# Shaping a minibinder against an antibiotic biosynthesis monooxygenase

The starting design is an 88-residue helical minibinder that rests its second and third helices against an antibiotic biosynthesis monooxygenase from Alphaproteobacteria. All structures and binding effects described here are predicted by computation, not measured experimentally.

Target sequence: MTHMGLFVRLDAKPGKEAALEKFLKDALPLAQAETGTPVWYAVKFGPSSFAIFDAFQNDGDRTAHLNGPIAAALMQNADELLATPPVIERWDVLAVK

Starting binder: MTKKELKKKLIKNIRKLARRLAGEPNMSQMLENQIDFIEKGKGFYRFFLDIIDSDYYDMKKKGEYDKEVLEIFKKVMKLLRELIKLSK

In silico complex, binder last:
């Protein structure tokens, strides 16, 4: 059962919308390989507005994800793809079905 | 302290931390990646702070690292907060 998570807004630079969308879709196999990341969503709010929403069983699994290949890939691509630097928001589960 | 002096001190302390965290290869590698980005003028200081804060919290909770390592974490986070303020 998940107890906490991360939320990261990702807003594309003008002209980089398709590239950011592709980047997020291509990250799925990396998330699937992470046994400590049972919940991972890449979501689209609008043409240039995206986010990653994920959840973990414990702090250690969350920290492992933050030090994993998705965060590394985001860091390497952020300057080219993102209009603003990403901000990582930590949250606690209040209710889950 | 100037932005340039803060960057230099930050790089020095992140490198020291990465070396002491050799037993945590993913954390150590992420810290080395951050140094590389800062040296290339690509300092995503808020993003780096968010990751390092999580590392610090996890290490402190586990009790696996000595007092010196935890103090280096705190120094790195302080320097990152100062750079964030100067970037606004």
């Amino acid at each position: 059962m998940t107890h906490m998570g991360l939320f990261v807004r990702l807003d594309a630079k003008p002209g980089k919308e398709a590239a950011l969308e592709k980047f997020l879709k291509d990250a799925l196999p990396l998330a699937q390989a992470e046994t400590g990341t049972p919940v991972w969503y890449a979501v689209k709010f609008g043409p240039s507005s995206f986010a990653i929403f994920d959840a973990f069983q414990n702090d250690g699994d969350r920290t492992a994800h933050l030090n994993g290949p998705i965060a590394a890939a985001l860091m390497q691509n952020a300057d080219e793809l993102l209009a603003t630097p990403p901000v990582i928001e930590r949250w606690d589960v209040l209710a889950v079905k | 302290m100037t932005k340039k002096e803060l960057k230099k001190k930050l790089i020095k302390n992140i490198r020291k931390l990465a070396r002491r965290l050799a037993g945590e290869p993913n954390m150590s590698q992420m810290l080395e990646n951050q140094i590389d980005f800062i040296e290339k003028g690509k300092g995503f200081y808020r993003f780096f702070l968010d990751i390092i804060d999580s590392d610090y919290y996890d290490m402190k909770k586990k009790g696996e690292y000595d007092k010196e390592v935890l103090e280096i974490f705190k120094k790195v986070m302080k320097l990152l907060r100062e750079l964030i303020k100067l970037s606004k």

The binder's Met30, Phe37, Phe47 and Phe48 gather around the target's helical Met75. Further along helix 3, the binder's Asp53 and Lys61 form salt bridges with the target's Arg90 and Asp59. Each mutant is built from, and compared with, the best design so far.

## Helices 2 and 3

How does a mutant with p.Met27Tyr, p.Phe37Tyr, p.Phe44Trp and p.Phe48Leu fare? It underperforms badly in silico and cannot be placed reliably on the target. The original phenylalanines lie along the target's Met75, Gln76, Ala78 and Asp79. Reshaping them together may spoil that fit, but no single edit can be blamed.

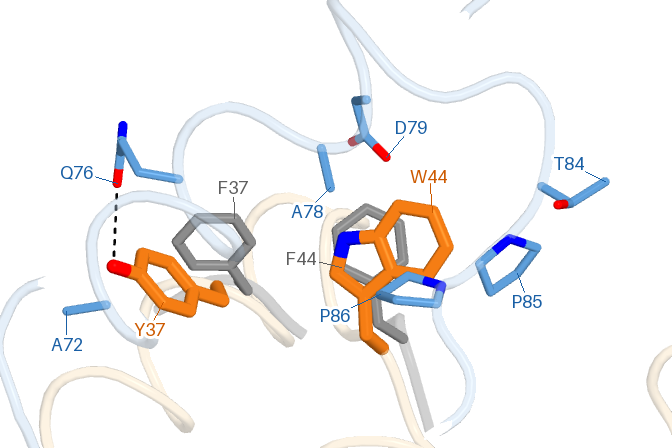
Edits p.Phe44Trp and p.Phe37Tyr near the target's Gln76, Ala78 and Asp79, with old side chains gray, new ones orange and target residues blue. Throughout, dashed lines are the polar contacts of just the one model drawn; the text follows the consensus of the predictions, so the two can differ.

What follows from p.Phe47Met, p.Ile51Val, p.Ser54Asp and p.Val76Ile? A large predicted loss, again without a dependable binding arrangement. Beforehand, the binder's Phe47 nestles among the target's Leu74, Met75, Pro86 and Ile88, and its Ser54 hydrogen-bonds to the target's Thr63. The binder's Val76 makes no lasting contact. The cause remains unclear.

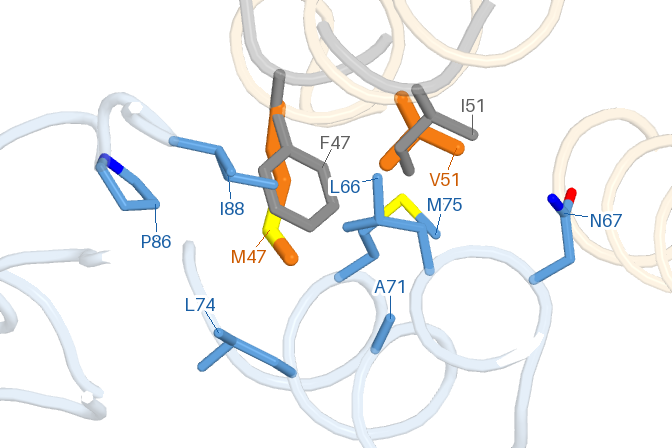
Edits p.Phe47Met and p.Ile51Val beside the target's Leu66, Met75 and Ile88.

What about p.Asp50Phe with p.Ser54Asp? This pair is predicted to strengthen binding and is carried forward. The binder's Asp50 touched only the target's Ile88, hydrogen-bonding to its backbone, whereas Phe50 spreads across the target's Leu6, Leu66, Ile88, Glu89 and Arg90. The binder's Asp54 keeps the bond to Thr63 and adds salt bridges with the target's Arg62 and Arg90. Both nonpolar burial and charge pairing plausibly contribute.

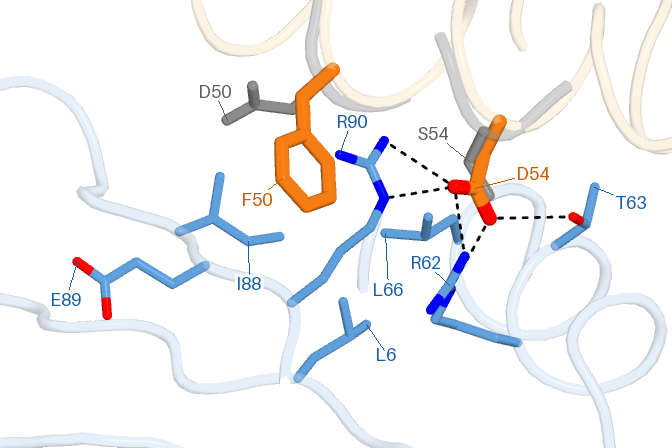
Edits p.Asp50Phe and p.Ser54Asp with the target's Leu6, Arg62, Leu66, Ile88 and Arg90.

How do p.Met30Ala and p.Gly41Gln compare? The mutant underperforms in silico. The binder's Met30 reaches the target's Asn67, Ala71, Ala72 and Met75, while the short alanine retains only Asn67. Neither residue at loop position 41 engages the target consistently, so lost packing is a likely explanation, though an altered loop could also matter.

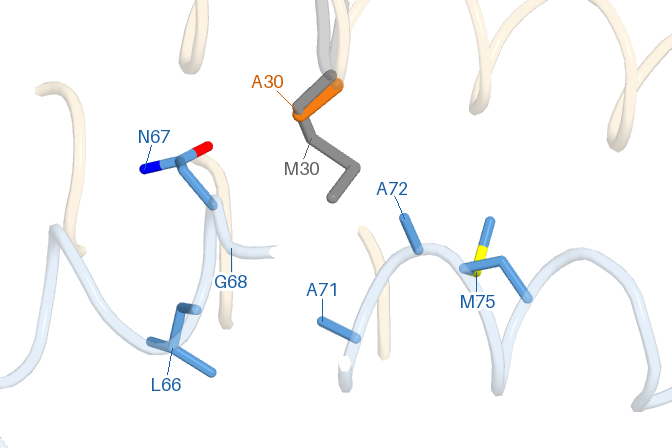
Edit p.Met30Ala facing the target's Asn67, Ala71, Ala72 and Met75.

What happens with p.Lys42Pro, p.Phe47Met and p.Ile51Val? The result is a predicted gain, and all three edits stay. The binder's Phe47 had been left touching only the target's Ile88; flexible Met47 also reaches Leu74, Met75 and Pro86. Val51 remains against the target's Leu66. Pro42 gives up a salt bridge with the target's Asp79, but the backbone of the binder's Gly41 now bonds to that residue. The two edits shared with the earlier losing mutant evidently depend on their context.

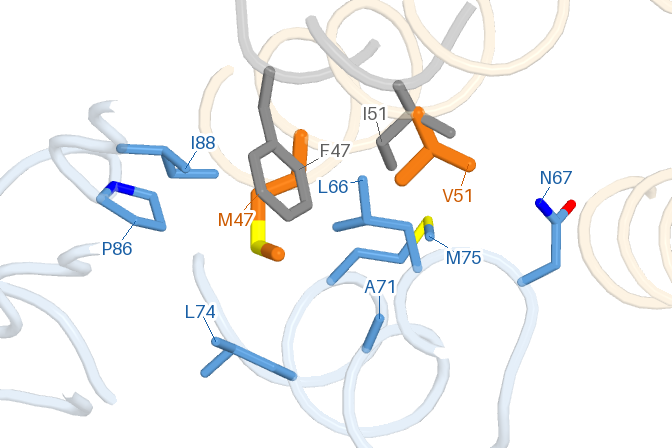
Edits p.Phe47Met and p.Ile51Val among the target's Leu66, Leu74, Met75, Pro86 and Ile88.

## Around the target's Met75 and Asp79

What is the effect of p.Gln34Glu, p.Phe37Gln and p.Phe48Tyr? Together they are predicted to be strongly deleterious. The binder's Glu34 and Tyr48 still meet the target's Met75, but position 34 loses its hydrogen bond to the target's Gln76, which Gln37 only grazes. Backbone bonds from the binder's Gly41 and Gly43 to the target's Asp79 also vanish. Added polarity may suit the greasy methionine poorly.

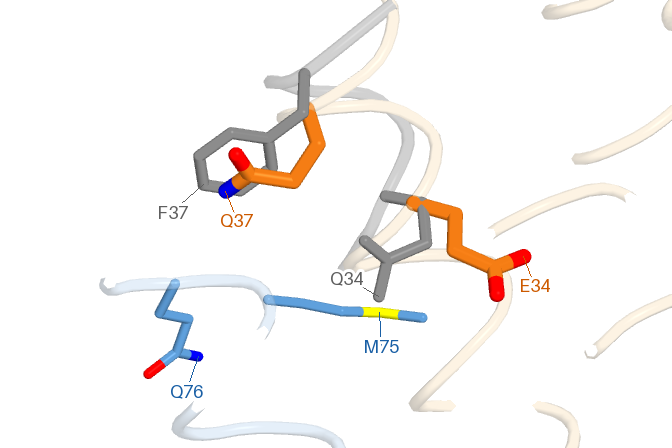
Edits p.Gln34Glu and p.Phe37Gln by the target's Met75 and Gln76, with the old binder overlaid on the new pose.

Where do p.Gln34Leu, p.Lys40Ser, p.Phe44Met and p.Asp53Trp lead? To a large predicted loss. The binder's Leu34 cannot hydrogen-bond to the target's Gln76, and Trp53 leans on the target's Arg90 without the former salt bridge. Ser40, like the lysine, contributes little contact. Met44 reaches the target's Ala78 and Pro86, but backbone bonds to Asp79 disappear. Extra nonpolar contact apparently cannot replace these polar links.

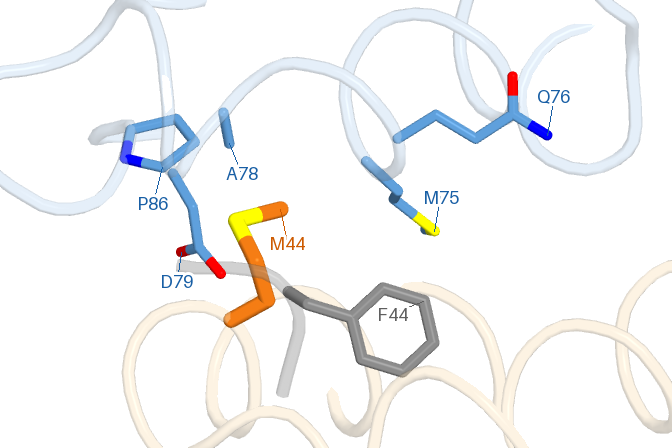
Edit p.Phe44Met near the target's Met75, Ala78, Asp79 and Pro86.

## Along the helical face

How does the design respond to p.Met30Leu, p.Phe37Val and p.Phe50Met? Predicted binding weakens sharply. The binder's Leu30 adds contact with the target's Met75, but little Val37 scarcely reaches Gln76. Met50 keeps the target's Leu66 and Ile88 yet misses Leu6, suggesting that the broad ring fills this patch better.

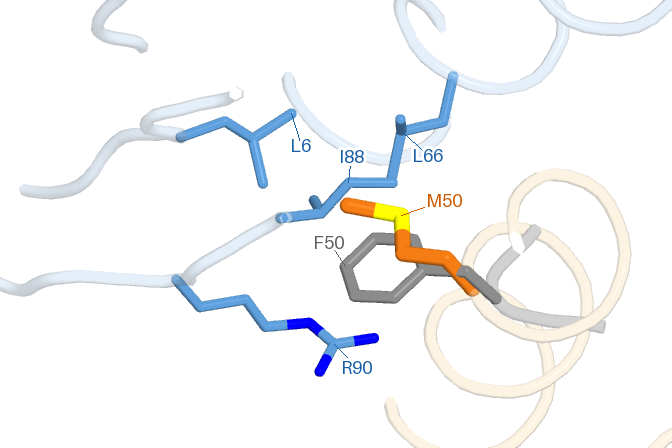
Edit p.Phe50Met with the target's Leu6, Leu66, Ile88 and Arg90.

And p.Gly41Asn, p.Asp55Thr and p.Tyr57Lys? This mutant falls far behind in silico. The binder's Thr55 preserves the hydrogen bond to the target's Asn67, and Lys57 loses only a marginal touch with Asp59. More tellingly, the binder's positions 41, 43 and 44 lose their backbone bonds to the target's Asp79. Glycine may allow a loop shape that asparagine disfavors.

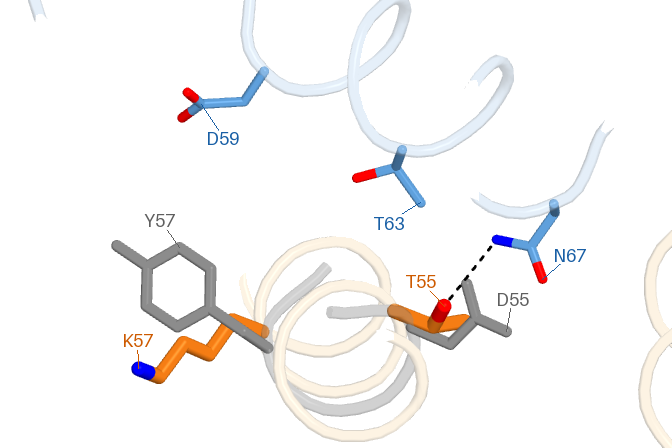
Edits p.Asp55Thr and p.Tyr57Lys near the target's Asp59, Thr63 and Asn67.

What comes of p.Met27Thr, p.Phe44Tyr and p.Phe50Glu? The combination is predicted to be highly deleterious, and no trustworthy complex emerges. The binder's Met27 was peripheral, but Phe44 lay against the target's Met75 and Phe50 covered its leucine-rich patch. A charge on that patch is a plausible culprit, though it is not tested alone.

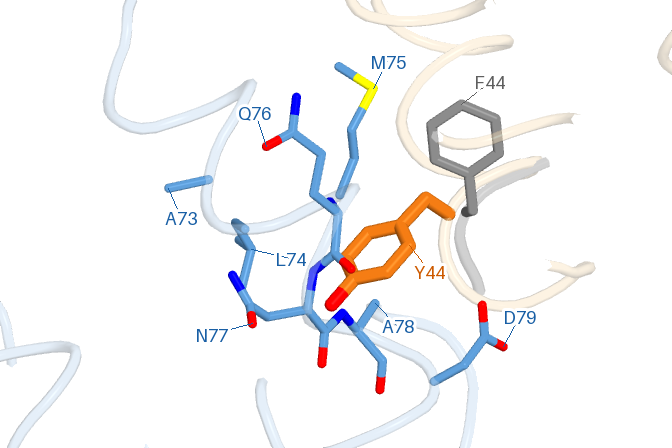
Edit p.Phe44Tyr near the target's Met75, Ala78 and Asp79, with the mutant overlaid on the earlier pose.

What do p.Phe37Trp and p.Phe44Gln do? They are predicted to weaken binding. The binder's Trp37 extends from the target's Gln76 to Ala72 and Met75, while Gln34 loses its hold on both Met75 and Gln76. Gln44 touches the target's Met75 and Ala78 but lacks the backbone bond to Asp79. The larger ring may gain its contacts at a neighbor's expense.

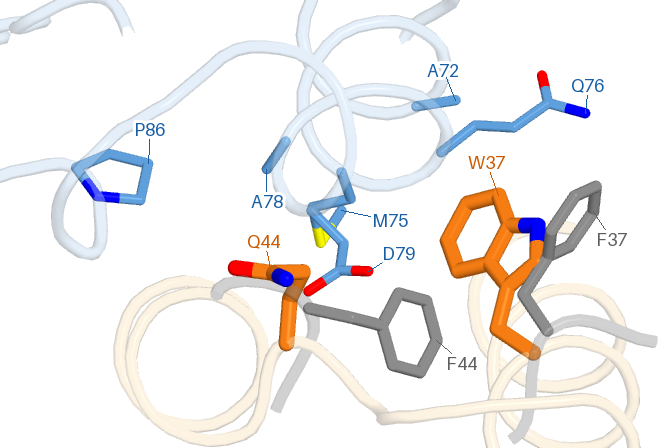
Edits p.Phe44Gln and p.Phe37Trp around the target's Ala72, Met75, Gln76 and Asp79.

## The target's Arg90 and its surroundings

How do p.Phe37Met and p.Asp54Arg perform? They bring a large predicted loss, leaving the binder's placement uncertain. Its Phe37 had rested on the target's Gln76, and Asp54 had bonded to the target's Thr63 and Arg90. Arginine would put a positive charge beside that partner, so repulsion is a reasonable inference.

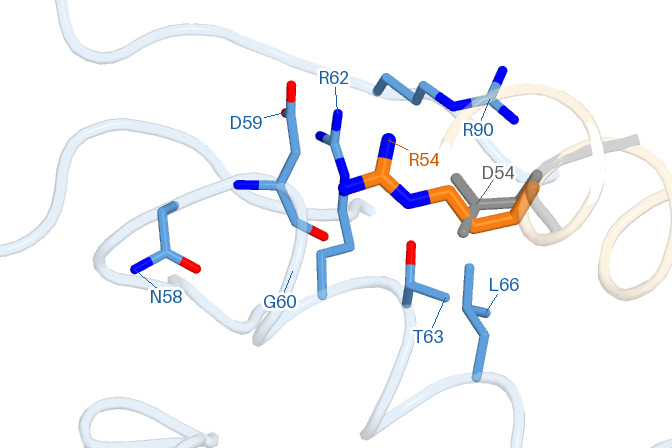
Edit p.Asp54Arg near the target's Arg62, Thr63 and Arg90, with the mutant overlaid on the earlier pose.

What if p.Met47Phe and p.Phe50Asp restore two starting residues? The mutant underperforms by a wide margin in silico. The binder's Phe47 misses the target's Leu74. Asp50 touches the target's Ile88 and bonds through its backbone to Arg90, but leaves Leu6 and Leu66 behind. This supports a preference for nonpolar bulk at position 50, although both reversals may contribute.

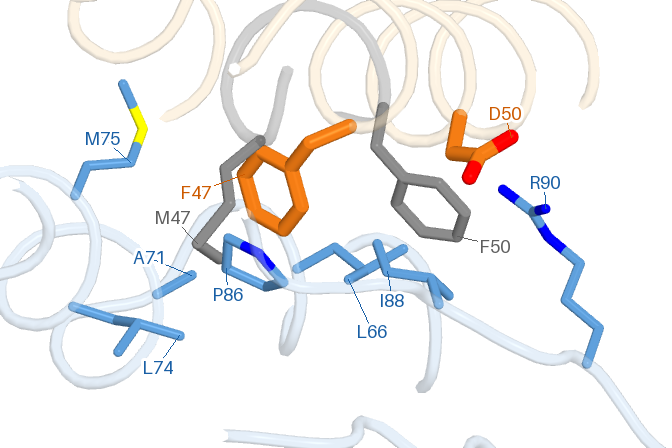
Edits p.Met47Phe and p.Phe50Asp with the target's Leu66, Leu74, Ile88 and Arg90.

## The rim and the binder's loop

What results from p.Asn26Gln, p.Phe37Tyr, p.Lys40Arg and p.Lys61Arg? This set is predicted to be beneficial and becomes the best design so far. The binder's Gln26 and Arg40, longer than their barely engaged predecessors, hydrogen-bond to the backbones of the target's Ala64 and Gln76, respectively. Tyr37 stays against Gln76, and Arg61 keeps the salt bridge to the target's Asp59 while fitting more closely. Added reach probably helps, but the credit is shared.

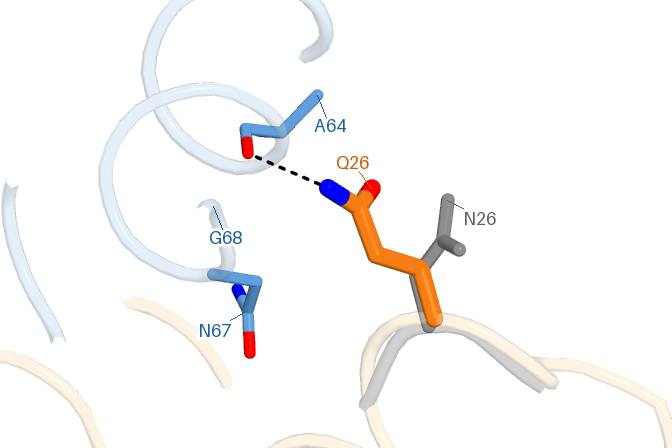
Edit p.Asn26Gln beside the target's Ala64, Asn67 and Gly68.

How do p.Tyr37Lys and p.Gly41Gln turn out? They give a predicted loss. The binder's Lys37 still touches the target's Gln76, but Gln34 and Arg40 no longer hydrogen-bond there. Gln41 forfeits the backbone bond to the target's Asp79, again suggesting that this loop prefers glycine.

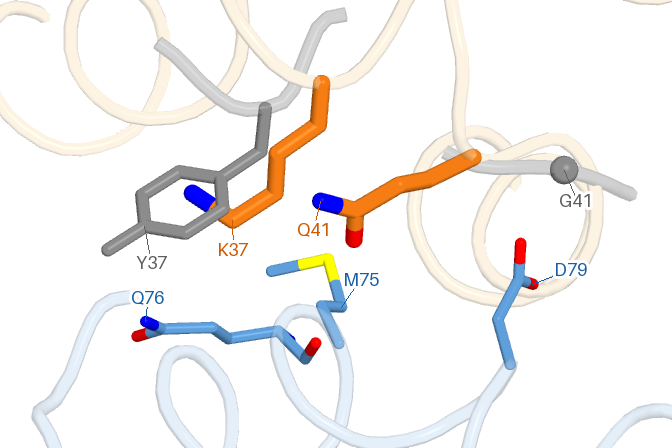
Edits p.Gly41Gln and p.Tyr37Lys near the target's Met75, Gln76 and Asp79.

What about combining p.Tyr37Lys with p.Gly43Lys and p.Arg46Pro? The trio underperforms in silico. The binder's Lys37 and Pro46 maintain contact with the target's Gln76 and Pro85, respectively. Lys43 newly reaches the target's Leu82 and Ala83 but approaches its like-charged Lys13, and the binder's Gly41 releases Asp79. Repulsion, or proline straining helix 3, could outweigh the added contact.

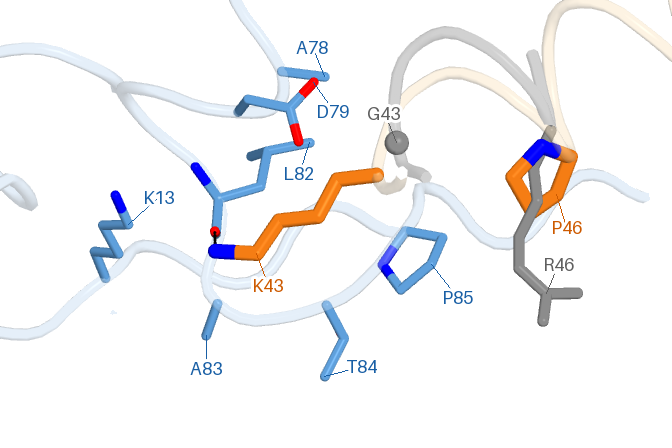
Edits p.Gly43Lys and p.Arg46Pro with the target's Lys13, Asp79, Leu82 and Pro85.

How does a mutant with p.Met27Ile, p.Gly43Lys and p.Asp58Tyr rank? It is predicted to weaken binding greatly. The binder's Lys43 exchanges a backbone bond for a salt bridge with the target's Asp79, and Tyr58 adds the target's Gly60 to its Thr63 contact. However, Ile27 only brushes the target's Asn67, and the binder's Gln26 loses Ala64 and Asn67. The start of helix 2 seems to pay for gains elsewhere.

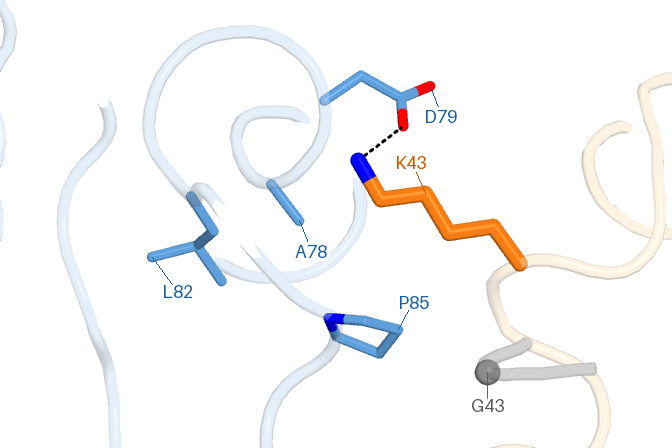
Edit p.Gly43Lys by the target's Ala78, Asp79 and Leu82, with the old binder overlaid on the new pose.

## What this target wants

The overall best design carries p.Asn26Gln, p.Phe37Tyr, p.Lys40Arg, p.Lys42Pro, p.Phe47Met, p.Asp50Phe, p.Ile51Val, p.Ser54Asp and p.Lys61Arg. It far outperforms the start in silico, with a confidently modelled interface.

Final binder: MTKKELKKKLIKNIRKLARRLAGEPQMSQMLENQIDYIERGPGFYRMFLFVIDDDYYDMKRKGEYDKEVLEIFKKVMKLLRELIKLSK

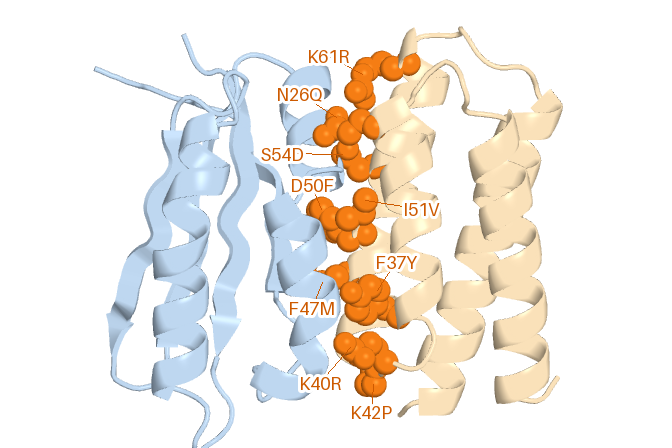
The whole final complex, with the target pale blue, the binder pale orange and side chains that differ from the start as orange spheres.

The predictions favor a nonpolar center on the binder: Phe50 over the target's Leu6, Leu66 and Ile88, flexible Met47 reaching Leu74 and Pro86, and Phe44 and Phe48 against Met75. Around it, they favor acidic residues at binder positions 53 and 54 for the target's Arg90, and a basic one at 61 for its Asp59. At the rim, they favor the binder's Gln26, Gln34 and Arg40 as hydrogen-bonding partners, Tyr or Phe at 37, and glycines at 41 and 43, whose backbones hold the target's Asp79.

Since edits came in groups, these preferences are inferences. The predictions argue against an acid at binder position 50, a positive charge at 54, side chains at 41 or 43, and new contacts that cost existing hydrogen bonds.